The target is Rpo6, a small subunit of the DNA-directed RNA polymerase of an archaeon in the TACK group. Its binding site combines a proline-containing loop, an arginine-rich stretch leading into a helix, and nonpolar patches nearby. The binder is an antibody Fv, numbered sequentially along each chain. Its residues are marked heavy or light, and unmarked residues belong to the target.

Target sequence: MSANYSQNNLFNPFSENPGKNEDRKKILIGPPRLTRFERARIVGARALQIAMGAPILIEPKEGMTNPIDIALEELKRGVLPITIRRTFPDGITYQDIPLRWLL

Starting Fv: VH: QVQLVQSGAEVKKPGASVKVSCKASGYTFTDYDMHWVRQAPGQGLEWVGWIYPGFNIPFYAQKFRGRVTMTRDTSISTAYMELSRLRSDDTAVYYCARDQSDDSDSYYWLDPWGRGTLVTVSS VL: QAVLTQPPSVSGAPGQRVTISCTGSSSNIGSGYYVHWYQQLPGTAPKLLIYENNKRPSGVPDRFSGSKSGTSASLAITGLQAEDEADYYCQSSESSLGEAVFGGGTQLTVL

All structures and changes in binding described here are computed, and none is measured in the laboratory.

In the starting model, the heavy chain carries the interface. Heavy D33 and heavy D99 form salt bridges with target R33, which also lies against heavy W50, while heavy D102 pairs with R36 and heavy Y52 hydrogen-bonds to R39. Heavy F59, heavy Y107 and heavy Y108 cover the loop from G30 to P32, and heavy F55 rests on the helical residues L72, L75 and K76. Each variant is made from the running best and compared with it, beginning with this design.

The first replacement, heavy D105G, removes a CDR-H3 side chain that lies against target P89. The variant ranks far worse, and its position on the target cannot be modelled with confidence. Glycine offers no side chain to the proline ring and makes the backbone more flexible, either of which could account for the loss.

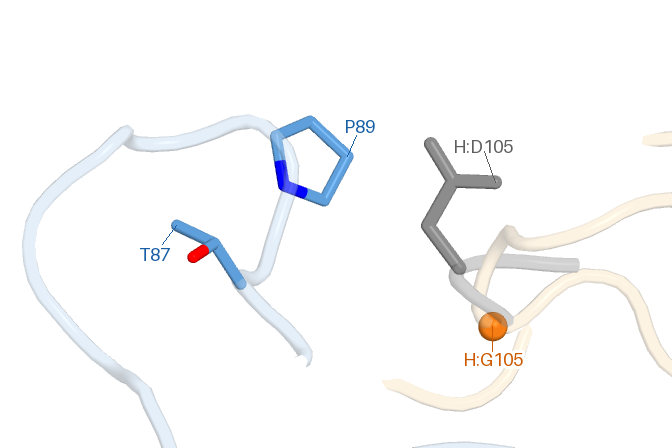
Heavy D105G is superimposed on the earlier design's pose, with the old side chain in gray, the new residue in orange, and target T87 and P89 in blue. Only one of the repeated predictions is pictured each time, with dashes for its possible hydrogen bonds; the text counts only contacts that most of the models share.

In CDR-H2, heavy F59E puts a carboxylate in place of a ring that contacts R24 and P32. This variant is predicted to bind far more weakly and yields no reliable complex. Although glutamate could in principle pair with R24, the result suggests that the position needs a broad nonpolar face against the proline and the arginine side chain.

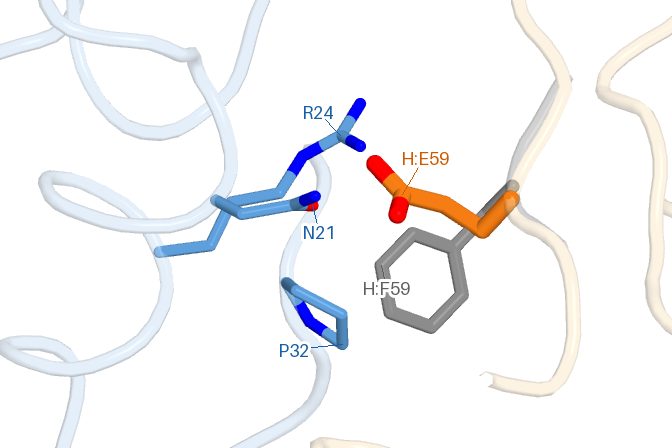
Heavy F59E is overlaid on the earlier pose beside target N21, R24 and P32.

Heavy Y107I alters a CDR-H3 tyrosine that lies over G30 and P31 and hydrogen-bonds to the G30 backbone. The replacement is predicted to impair binding severely, leaving the new contacts uncertain. Isoleucine is hydrophobic, but it lacks both the hydroxyl and the flat ring that probably fit tyrosine to this loop.

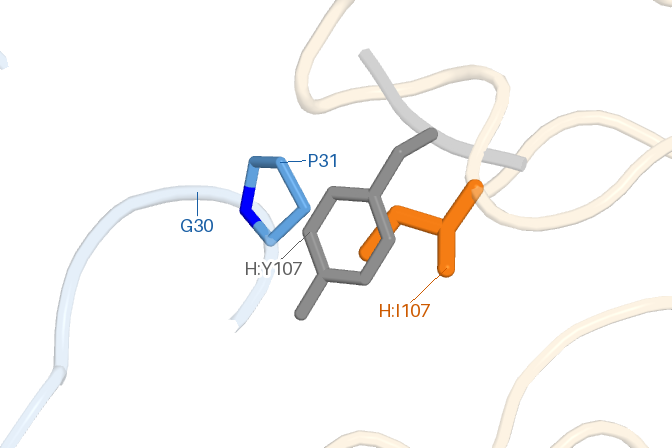
Heavy Y107I is shown with target G30 and P31.

Heavy D102S shortens and neutralizes another CDR-H3 residue. The aspartate lies against R36, forms a salt bridge with it, and shares a main-chain hydrogen bond with F37. With serine, the design ranks far worse and has no dependable placement. Serine retains the backbone groups needed to bond with F37, so the lost charge and side-chain contact are the likelier causes.

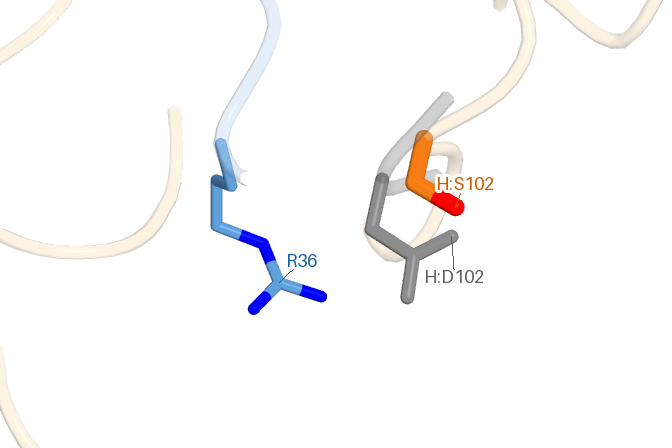
Heavy D102S is superimposed on the earlier pose next to target R36.

The next variant combines heavy D102W, at the same contact with R36 and F37, with light Y34N, in CDR-L1, where the tyrosine only grazes P89. Predicted binding is much weaker, and the arrangement of the complex is unresolved. A bulky, uncharged indole may be a poor substitute for the aspartate, but its effect cannot be separated from that of the light-chain replacement.

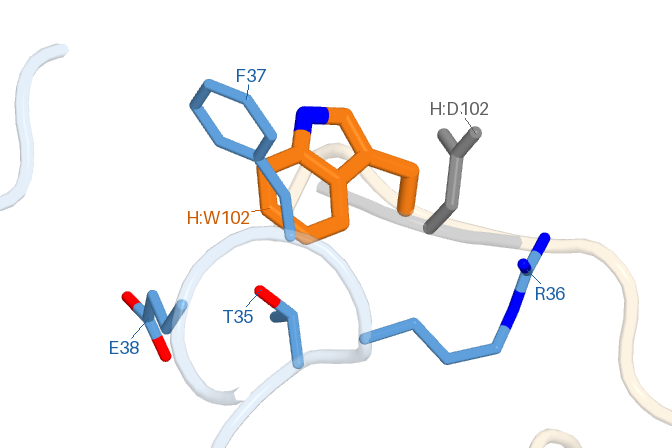
Heavy D102W is overlaid on the earlier pose among target T35, R36, F37 and E38.

Heavy D102G removes the side chain facing R36 altogether. It too ranks far worse than the starting design, with no trustworthy contacts to inspect. Since glycine fares as poorly as serine, crowding is an unlikely explanation. Every replacement tried here loses the carboxylate, which may help to position CDR-H3 against the arginine.

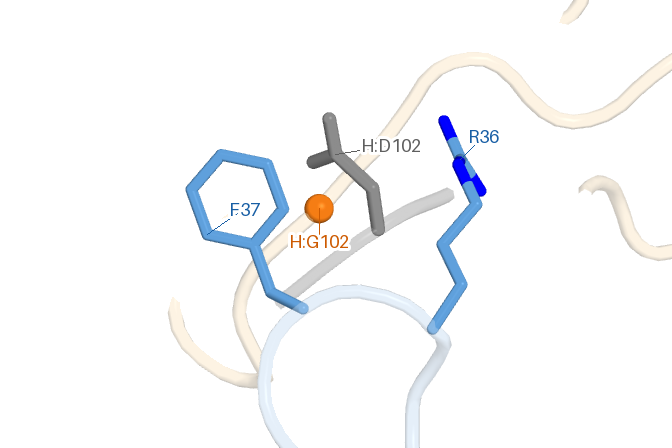
Heavy D102G is shown with target R36 and F37.

Heavy Y107M exchanges the tyrosine on G30 and P31 for a flexible, sulfur-containing side chain. The variant is predicted to bind far more weakly, and no clear binding mode emerges. Methionine adapts its shape more readily than isoleucine, so the shared outcome points to a need for the ring, the hydroxyl or both.

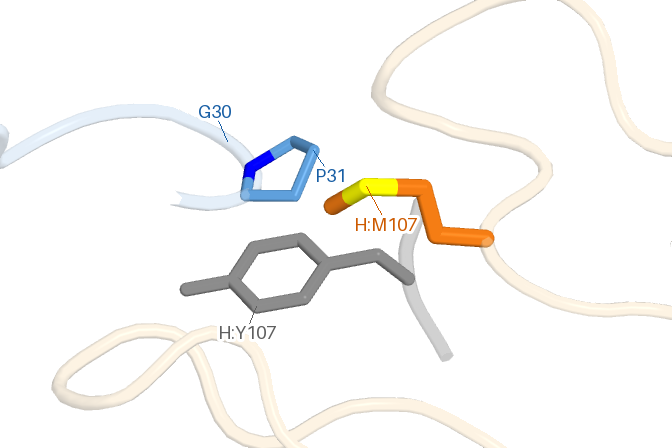
Heavy Y107M appears beside target G30 and P31.

Heavy D33S and heavy Y52W are introduced together. The aspartate, in CDR-H1, contacts R33 and pairs with its charge, while the tyrosine, in CDR-H2, lies along R39 and hydrogen-bonds to it. The pair is predicted to impair binding greatly, and the modelled placement is unreliable. The missing salt bridge, the larger ring or their combination could be responsible.

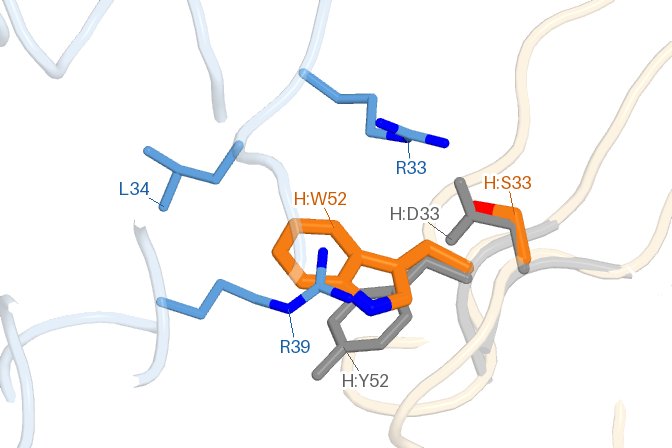
Heavy D33S and heavy Y52W are superimposed on the earlier pose near target R33, L34 and R39.

Heavy D99Q substitutes a neutral amide for the CDR-H3 aspartate that also forms a salt bridge with R33. The variant ranks far worse and cannot be placed with confidence. Glutamine can still form hydrogen bonds, which suggests that R33 calls for a negative charge here, or for the shorter reach of aspartate.

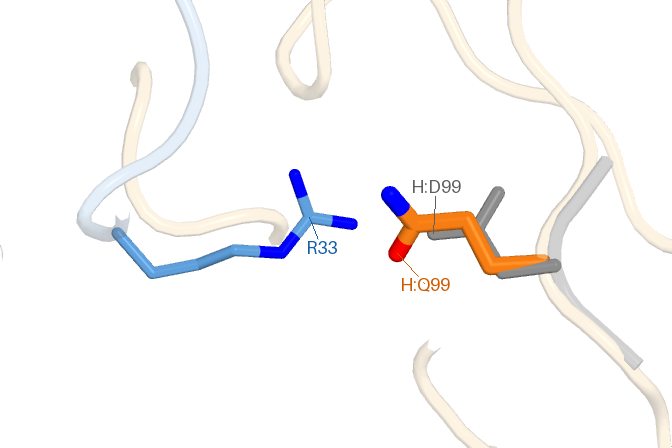
Heavy D99Q is overlaid on the earlier pose next to target R33.

Combining heavy D102S with heavy Y107T changes both the partner of R36 and the ring over G30 and P31. Binding is again predicted to be far weaker, with no well-defined complex, and the starting design remains the running best. Heavy D102S already causes a large loss alone, so little can be inferred about the threonine.

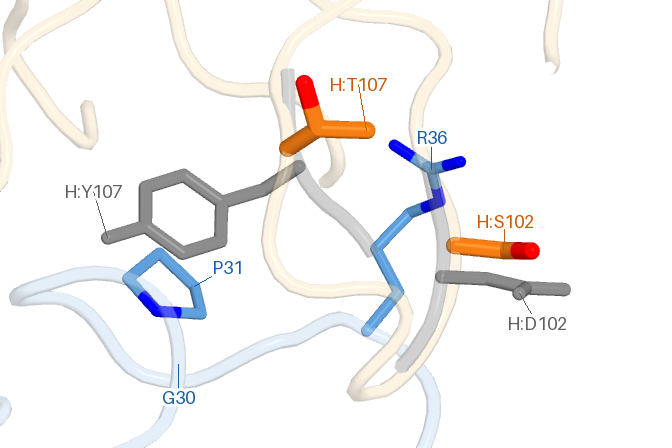
Heavy D102S and heavy Y107T are shown with target G30, P31 and R36.

Heavy D105E lengthens the acidic side chain against P89 by one methylene group. The variant ranks better and becomes the running best. Glutamate rests on the same proline and gains no new partner, so the contacts alone do not explain the improvement. A longer side chain may fit the ring more comfortably, a reading consistent with the loss seen for glycine.

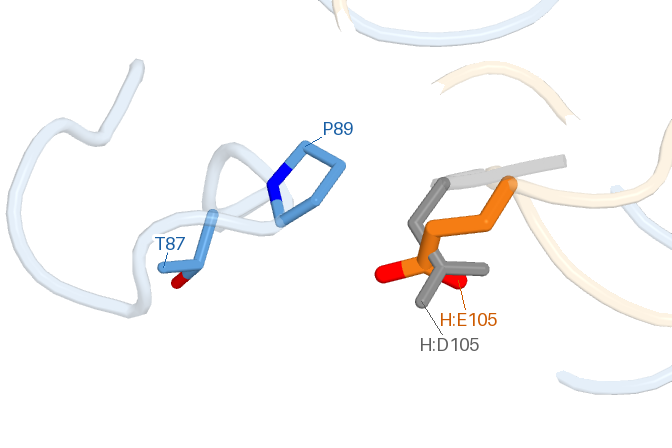
Heavy D105E is shown beside target T87 and P89.

On this background, light G32R adds a long, basic side chain at a CDR-L1 position that makes only marginal contact with P89. Predicted binding is essentially unchanged, and the replacement is not retained. The arginine does lie against F88 and form a salt bridge with D90, and heavy S101 gains a hydrogen bond to R33. The cost of ordering and desolvating a flexible, charged side chain may offset these additions.

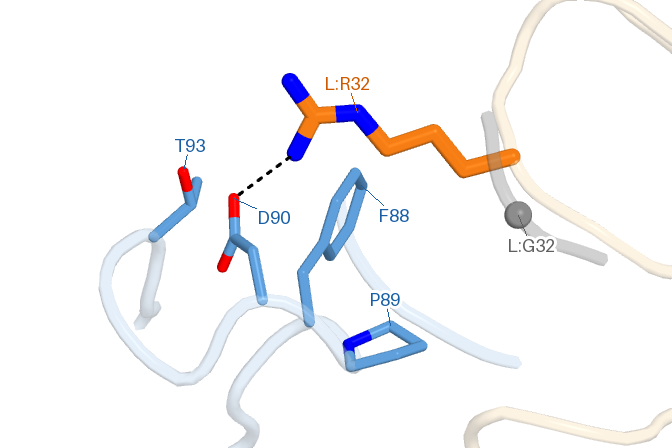
Light G32R is shown with target F88, P89, D90 and T93.

Heavy Q100N shortens a CDR-H3 residue linked to R36 by a backbone hydrogen bond. It ranks about level with the running best, which stays as it is. Asparagine scarcely reaches R36, and heavy D102 loses its packing against that arginine, but backbone hydrogen bonds appear between heavy D31 and R36 and between heavy D102 and T35. These losses and gains plausibly cancel.

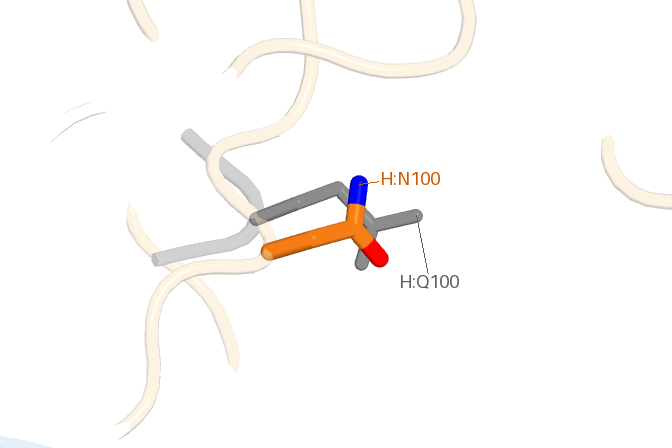
Heavy Q100N is shown with no target residue close enough to be drawn.

Heavy Y52L is next paired with light S31R. The tyrosine contacts and hydrogen-bonds to R39, whereas the CDR-L1 serine just brushes F88. This variant is predicted to bind more tightly, and both replacements join heavy D105E in the running best. The leucine settles against R33 and the new arginine against F88, while heavy F55 gains contact with R39 and heavy G54 forms a backbone hydrogen bond to K76. A smaller residue may let CDR-H2 sit closer, and arginine is well suited to an aromatic neighbour, but neither replacement is tested alone. The tyrosine's hydrogen bond is evidently dispensable in this combination.

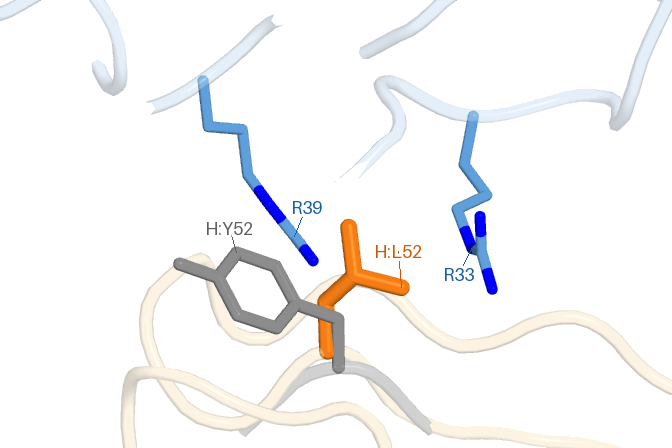
Heavy Y52L is shown with target R33 and R39.

Heavy I57L moves the branch point of a CDR-H2 side chain that touches L103 in the running best. The replacement is predicted to improve binding and is carried forward. Leucine keeps the L103 contact and also reaches R33. Because the two isomers are alike in size and hydrophobicity, the gain probably reflects a better match of shape.

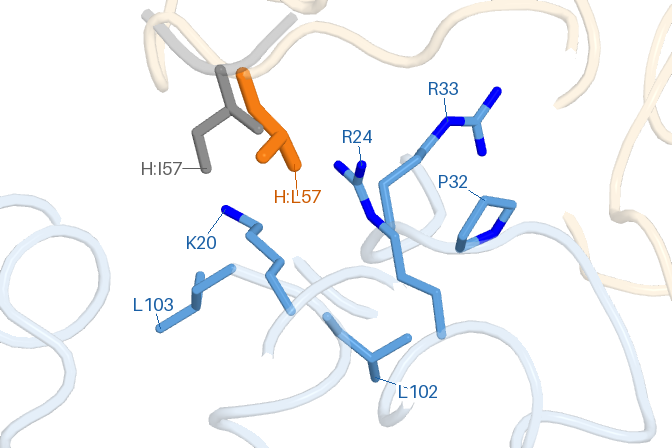
Heavy I57L is shown among target K20, R24, P32, R33, L102 and L103.

In CDR-L3, light G98W places an indole where glycine lies at the edge of contact with P32. The variant ranks worse and is set aside. Tryptophan spreads over R24, K25, I27 and P32, but heavy F59 loses its contact with R24. The new ring may disturb a more useful interaction, or the loop may depend on the backbone freedom of glycine.

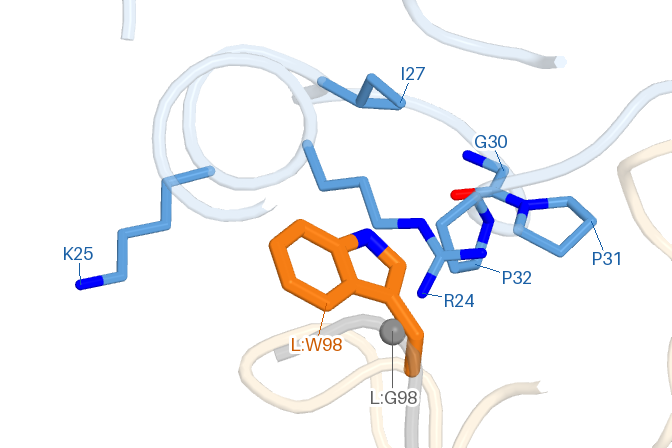
Light G98W is shown with target R24, K25, I27, G30, P31 and P32.

The best design overall therefore carries heavy Y52L, heavy I57L, heavy D105E and light S31R. It ranks far better than the starting design, and its interface is predicted with confidence.

Final Fv: VH: QVQLVQSGAEVKKPGASVKVSCKASGYTFTDYDMHWVRQAPGQGLEWVGWILPGFNLPFYAQKFRGRVTMTRDTSISTAYMELSRLRSDDTAVYYCARDQSDDSESYYWLDPWGRGTLVTVSS VL: QAVLTQPPSVSGAPGQRVTISCTGSSSNIGRGYYVHWYQQLPGTAPKLLIYENNKRPSGVPDRFSGSKSGTSASLAITGLQAEDEADYYCQSSESSLGEAVFGGGTQLTVL

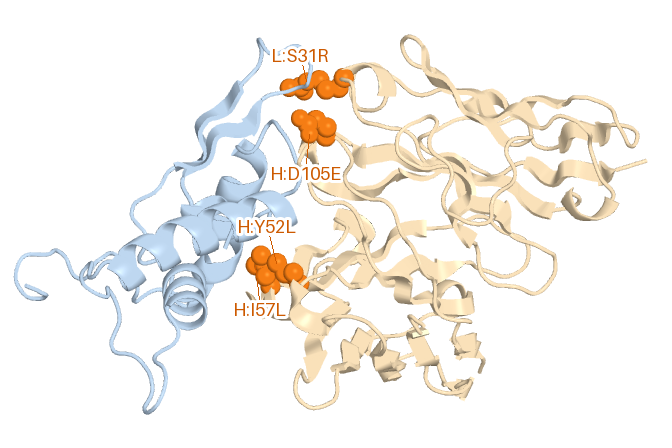
The whole final complex is shown with the target in pale blue, the binder in pale orange, and the side chains that differ from the start as orange spheres.

Taken together, the predictions favor a binder that meets this target's arginines with acidic side chains and its P31 and P32 with aromatic rings. Heavy D33 and heavy D99 pair with R33, although only the latter is tested alone. Aspartate is also preferred at heavy 102. In the final model it keeps its packing against R36 and its backbone bond to F37 without the salt bridge, so charge may be only part of its role. The proline loop is best served by phenylalanine at heavy 59 and by tyrosine at heavy 107, which also bonds to the G30 backbone. Heavy W50, heavy F55 and heavy Y108 remain in contact, but their preferences are untested.

Around this core, the predictions favor modest adjustments of reach and shape: glutamate at heavy 105 against P89, and leucine at heavy 57 between R33 and L103. They also favor, as a pair, leucine at heavy 52, which lies on R39 in the final model, and arginine at light 31 against F88. They disfavor neutralizing heavy D99 or heavy D102, removing the rings at heavy 59 and heavy 107, and placing glycine at heavy 105. Added contact is not sufficient in itself, since arginine at light 32 brings no predicted benefit and tryptophan at light 98 is predicted to weaken binding.